Mutating an antibody Fv against an MBL fold metallo-hydrolase

The site on this MBL fold metallo-hydrolase from Gammaproteobacteria poses a problem of mixed chemistry. Its helices and loops interleave nonpolar side chains with charged and polar ones, so a binder has to cover the former while leaving the latter with water or a partner. All structures and effects on binding described here are computed, not measured.

Target sequence: MRLVLCLMTVFMSASTFSQTSIPKMSAENGYIEPFKMFDNVYYIGDKWVSSYAIDTSSGLVIIDTLDFPYSKWIPKNLQKLGLGDKAVSYIIVTHGHSDHVGGVEFLQSIYNSKVIMTEKGLELTKKQSEKSKGENTFMPPKVFKFAEDESEVLLGDT

Starting Fv: VH: EVQLLESGGGLVRPGGSLRLSCAASEFDPDVVSDVWVRQAPGKGLEWVSAINTNGGTAYYADSVKSRFTISRDNSKNTLYLQMNSLRAEDTAVYYCARRTEIMPFVIRLWGRGTLVTVSS VL: QSVLTQPPSVSAAPGQKVAVSCSGSSSNIDYFGVSWYQQLPGTAPKLLIYDDKKRPSGIPDRFSGSKSGTSATLGITGLQTGDEADYYCGTYDINLNRYVFGGGTRLTVL

Co-folded model of the target and the binder:
Amino acid sequence: MRLVLCLMTVFMSASTFSQTSIPKMSAENGYIEPFKMFDNVYYIGDKWVSSYAIDTSSGLVIIDTLDFPYSKWIPKNLQKLGLGDKAVSYIIVTHGHSDHVGGVEFLQSIYNSKVIMTEKGLELTKKQSEKSKGENTFMPPKVFKFAEDESEVLLGDT
Amino acid sequence: EVQLLESGGGLVRPGGSLRLSCAASEFDPDVVSDVWVRQAPGKGLEWVSAINTNGGTAYYADSVKSRFTISRDNSKNTLYLQMNSLRAEDTAVYYCARRTEIMPFVIRLWGRGTLVTVSS
Amino acid sequence: QSVLTQPPSVSAAPGQKVAVSCSGSSSNIDYFGVSWYQQLPGTAPKLLIYDDKKRPSGIPDRFSGSKSGTSATLGITGLQTGDEADYYCGTYDINLNRYVFGGGTRLTVL
């Protein structure tokens, strides 16, 4: 009977594992205020890792997702740019290292986006996800399309 | 004028199972996710589960994880909630609902609800 | 138990105005847009306000929404007896990764 109580405690500890806090938006954490770069292209990355939003007639395209949980800055930064009410149609991941892919599943869960990446990118993503720990824990995308190297993607009129 | 109609509610004993259905009157390409929300008698609204239309990613409240399963049949335009290992505290009116906006997470369209009673 | 806090009840006379508060945190109200839902007795909830202050088609302008920091407010002017209902705020919480509702506020029109 007391062993059953110990098992129930273990399950309760596992449930708290799924929560992550948004990192403080400070220069020490590498936060950069988002800005319009030119035309329909916006910077939404941090001090060390680039990330971009492209405003197309078919919705936003996000290129790379930062490390998790710093990816949680992206929805707020889109709001600061006046893009917060737009659909995010695509997330393009340029490679599978955690600082580019770490937010992909998180952002997909919010925006219902299609993820575009290479087969090699996904393979590396799975390895990086298996190594992820604590508040940096992230999962691979649940819905994705493979692109070949140097593939083109037609997005609305852009 | 999409309408959502829930069915499958009823009286069930603790430990029992029920499957709720929610039929939509027509397809809506703007739907982002389907949602189940419940309301215990005399109590407030509680979000239970959601399923995204793109790829069918499913999410659950902690109170129902591992016991409830949300699913869709796109050919029938129907949402399901499989409820297993039911408890007295699952007694509620269950609403199906739809989110059609990405941000700010708006639950725009609501069904009329179906009552689930779990008692001995 | 609710992540978002609402007063359990408010009341005012016909023709007057009332405000319903909703208190949250930086992970919900101060992060995402807030919605308000009206639930008339014996009926399903109906969307009343979204994205803090927007009204869907068919909602009269005597219903209004505002937000300041981690607090949101539903305002109702020109109260009618038909406004007697339960009112819920709702939004997404970025830390819990799920939608959350307030506990609800019962409006009585006296």

Numbering runs sequentially along each chain and follows no antibody scheme. Binder residues always carry VH or VL, and all others belong to the target. Each variant is made from, and compared with, the baseline, meaning the best design so far.

1. VL Y31R is predicted to weaken binding greatly. In the starting design this CDR-L1 tyrosine lies against target I22, P75 and K76 and hydrogen-bonds to the K72 backbone. The arginine variant cannot be placed reliably, so its contacts are unknown, but a positive charge beside these lysines is plausibly a poor substitute for the ring. The tyrosine stays.

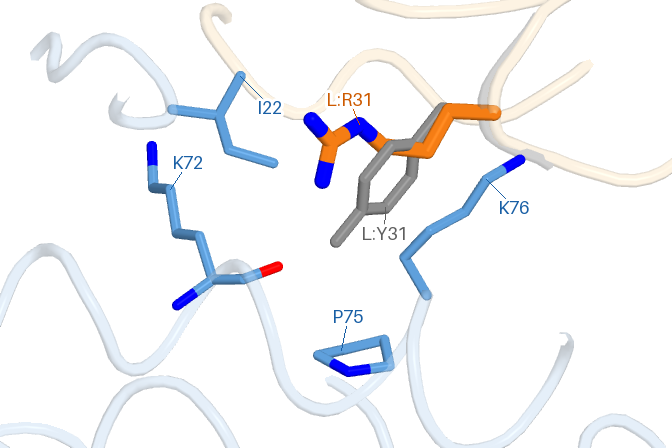
VL Y31R laid onto the earlier pose beside target I22, K72, P75 and K76, with the old side chain gray, the new one orange and target residues blue. The close-ups each come from a single predicted structure, whose polar contacts are dashed; a bond that most other predictions lack is treated as absent in the text.

2. With VH N54W, predicted affinity increases. The CDR-H2 asparagine concentrates on target N112 and S113, hydrogen-bonding to their backbones. Tryptophan gives up the bonds to N112 but still rests against it, keeps the S113 bond, and reaches K114, K142, V143 and F144. Nearby, a backbone bond from VH G55 to K142 appears as VH T57 leaves that lysine. The broad indole probably helps by covering surface that asparagine cannot reach. This variant becomes the baseline.

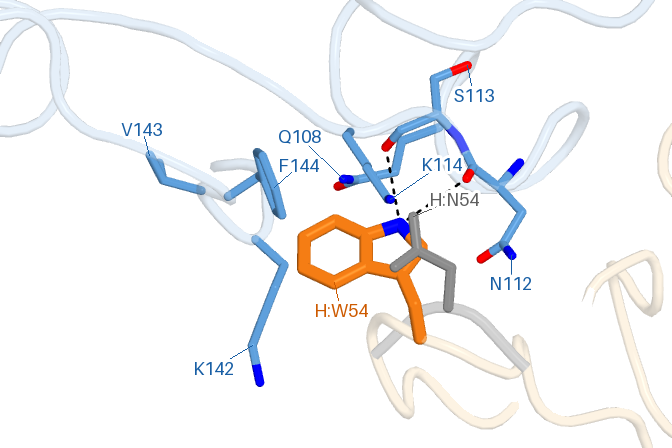
VH N54W among target N112, S113, K114, K142, V143 and F144.

3. VH G55T is expected to hurt. Threonine touches target Q108, K142 and V143, but the glycine's backbone bond to K142 disappears, as do the VH W54 contact with F144 and the VH V32 bond to N112. Gains elsewhere, including a salt bridge from VL D30 to K76, apparently do not compensate. A branched side chain may reshape this part of CDR-H2, and the baseline keeps glycine.

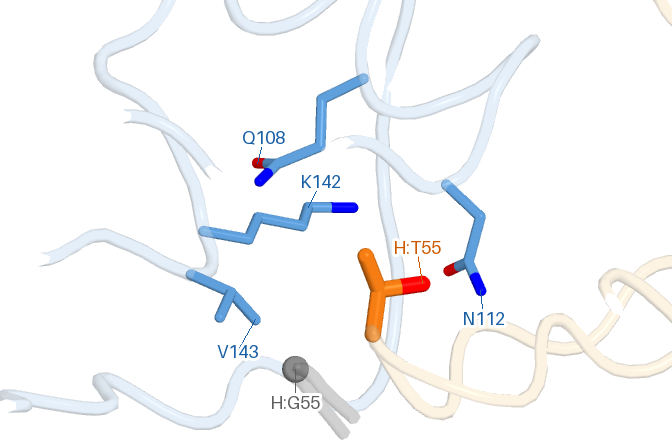
VH G55T with target Q108, N112, K142 and V143.

4. VH Y59M is predicted to bind worse and is dropped. The CDR-H2 tyrosine leans on target S109, whereas methionine finds no lasting partner. VH W54 also loses F144, and VH G55 its bond to K142, which suggests that the rigid ring helps seat the whole loop.

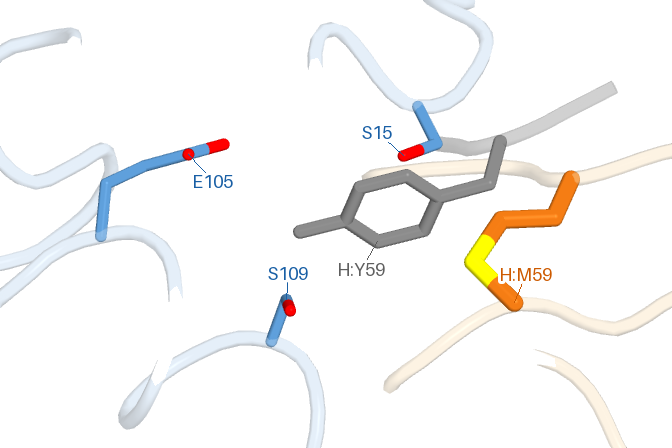
VH Y59M near target E105 and S109.

5. VL N95S leaves predicted affinity about the same. The CDR-L3 asparagine contacts target I22 and hydrogen-bonds to K72, while the shorter serine only grazes that region. VL N97 loses a bond to S109 and VH P104 gains contact with Y111, so the changes may offset each other. The baseline stands.

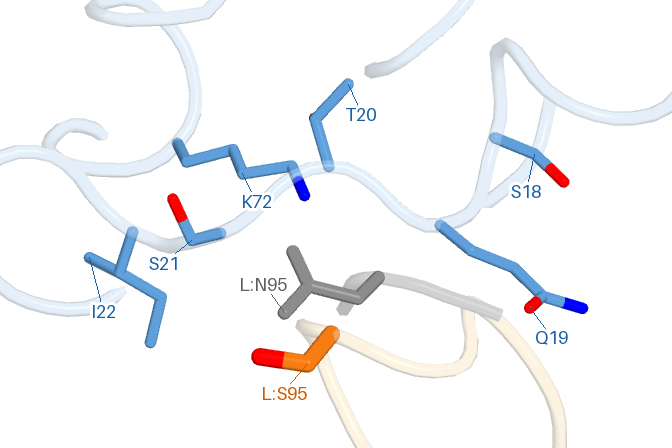
VL N95S beside target S18, Q19, T20, I22 and K72.

6. VH E101V is level with the baseline by the score and is not adopted. Glutamate and valine at this CDR-H3 position both sit against target A87, and the variant adds a contact from VH P104 to Y111. The negative charge seems to contribute little.

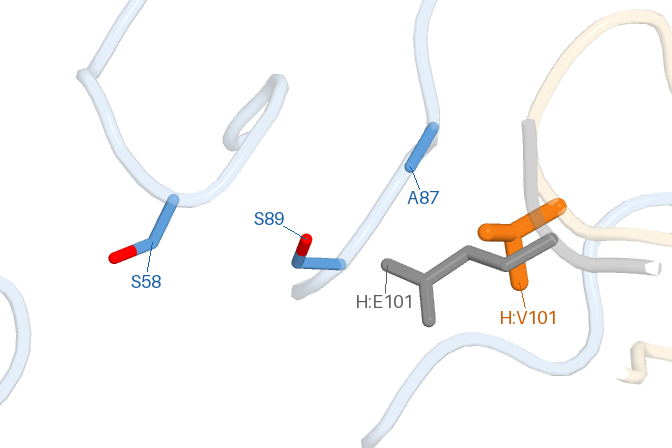
VH E101V near target A87 and S89.

7. Predicted affinity decreases with VH F105G. The CDR-H3 phenylalanine covers target I110 and Y111, and glycine has no side chain to do so. VH M103 takes up those contacts, but VH V32 and VH T53 lose their hold on N112. The cost may come from that rearrangement or from a more flexible loop. Phenylalanine is retained.

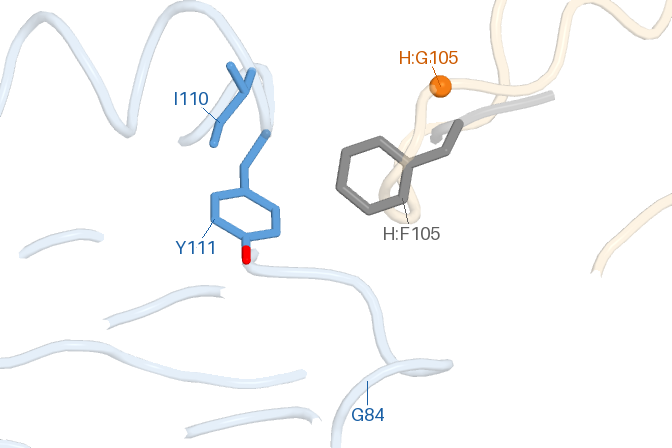
VH F105G with target G84, I110 and Y111.

8. VH T53G is predicted to strengthen binding. The CDR-H2 threonine hydrogen-bonds to target N112, which glycine hardly reaches. In exchange, CDR-H1 engages further: the VH V31 backbone bonds to N112, and VH V32 meets Y111. Removing the side chain perhaps lets the neighboring loop settle closer. This mutation joins VH N54W in the baseline.

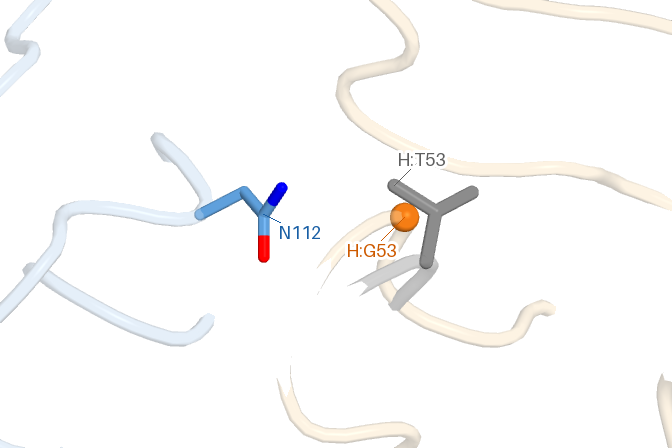
VH T53G next to target N112.

9. VH F105S makes little difference to predicted binding. Serine lets go of target I110 and Y111, and the newly gained CDR-H1 contacts vanish, along with a salt bridge from VL K54 to D85. Meanwhile VH I102 settles against D85, K86 and A87, so a different arrangement of CDR-H3 may make up for the ring. The baseline is unchanged.

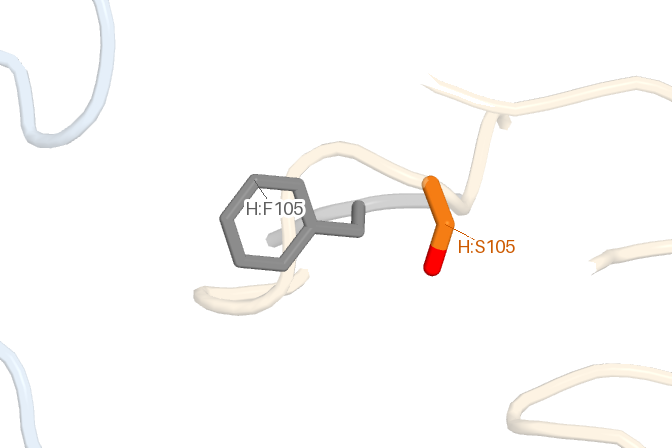
VH F105S, with the old binder laid onto the new pose and no target residue near enough to draw.

10. VH F105T is inferior by the score and is set aside. Threonine also fails to hold target I110 and Y111, and although VH P104 picks up Y111, VH Y59 loses a hydrogen bond to E105. The VH I102 contacts gained with serine do not appear. Losing the ring thus seems costly unless the loop finds enough compensation, though the contacts do not explain why only serine allows it.

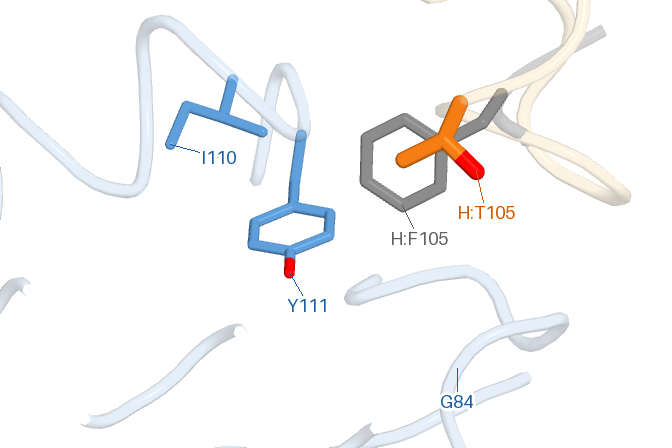
VH F105T with target G84, I110 and Y111.

11. VL Y92F is expected neither to help nor to hurt. Either ring at this CDR-L3 position rests on target I110, and no other contact changes, so the hydroxyl looks dispensable. Tyrosine remains in the baseline.

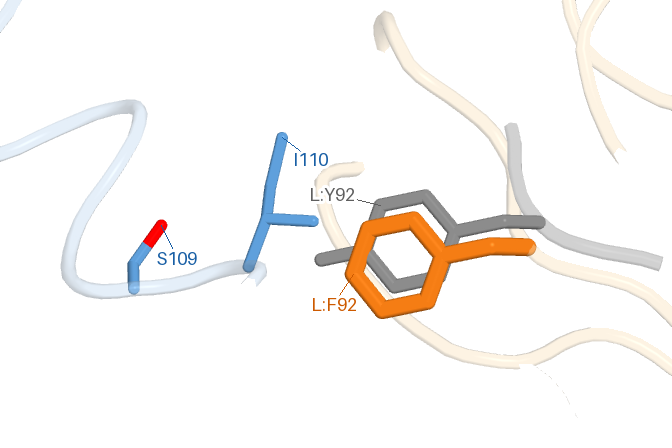
VL Y92F beside target S109 and I110.

12. VL L96S is predicted to weaken binding and is not kept. The CDR-L3 leucine only brushes target S18, and serine similarly brushes Q19. The losses lie elsewhere: VL N95 no longer bonds to K72, nor VH Y59 to E105, and VH W54 leaves K142. The leucine may act indirectly, through loop shape or the seating of the Fv.

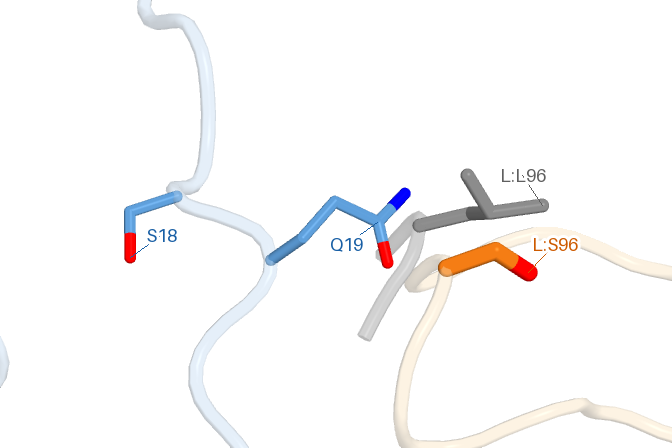
VL L96S near target S18 and Q19.

13. VL Y31R, now made on the current baseline, is predicted to bind far worse. The tyrosine still lies against target I22 and K76 and bonds to the K72 backbone, and arginine again yields no trustworthy model of the complex. The CDR-H2 mutations apparently do not relieve the dependence on this patch, and the tyrosine stays.

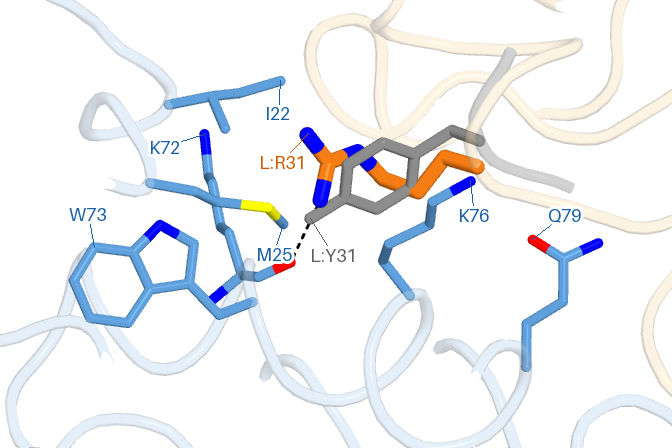
VL Y31R among target I22, M25, K72, W73, K76 and Q79.

14. With VL L96P, predicted affinity decreases, so leucine is kept. Only the glancing contact with target S18 is lost, which hardly explains the result. Proline restricts the backbone, and together with the serine variant this hints that leucine supports the conformation of CDR-L3.

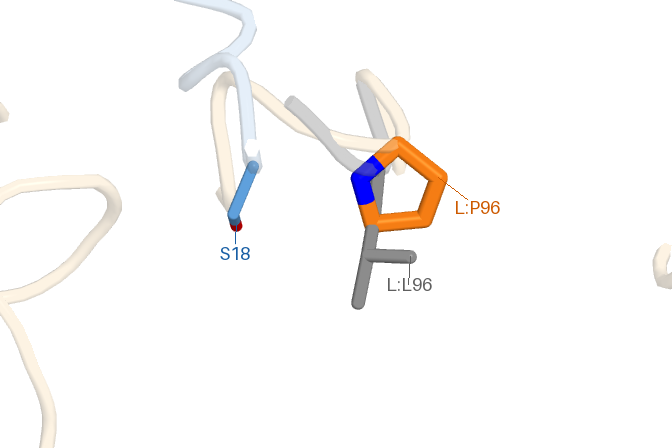
VL L96P near target S18.

The best design overall is variant 8, which carries VH N54W and VH T53G. It is predicted to bind far better than the start, and its interface is modelled with moderate confidence.

Final Fv: VH: EVQLLESGGGLVRPGGSLRLSCAASEFDPDVVSDVWVRQAPGKGLEWVSAINGWGGTAYYADSVKSRFTISRDNSKNTLYLQMNSLRAEDTAVYYCARRTEIMPFVIRLWGRGTLVTVSS VL: QSVLTQPPSVSAAPGQKVAVSCSGSSSNIDYFGVSWYQQLPGTAPKLLIYDDKKRPSGIPDRFSGSKSGTSATLGITGLQTGDEADYYCGTYDINLNRYVFGGGTRLTVL

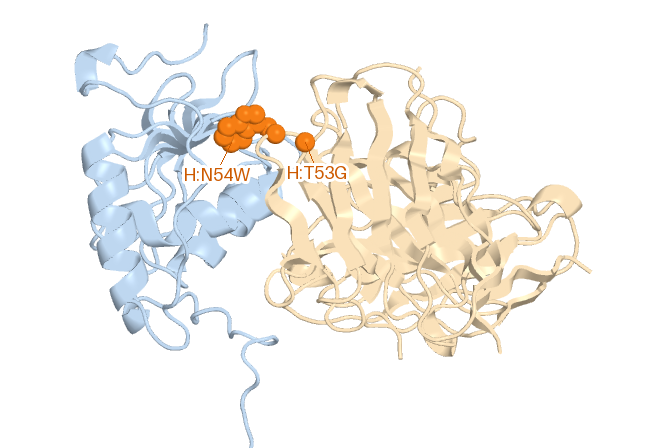
The whole final complex, with the target pale blue, the binder pale orange and the side chains that differ from the start as orange spheres.

For this target, the predictions favor a large aromatic at VH 54, spread over target K114, K142, V143 and F144, with glycine on either side at VH 53 and VH 55. Target N112 is then met by binder backbone, from VH V31 and VH W54. They also favor tyrosine at VL 31, against I22, K72 and K76, and at VH 59, against E105 and S109. Phenylalanine at VH 105 suits I110 and Y111, although serine does about as well with different contacts. Leucine is preferred at VL 96 despite its slight contact.

There is latitude for valine at VH 101, phenylalanine at VL 92 and serine at VL 95. The predictions argue most strongly against arginine at VL 31, beside the target's lysines, and also against threonine at VH 55, methionine at VH 59, glycine or threonine at VH 105, and serine or proline at VL 96.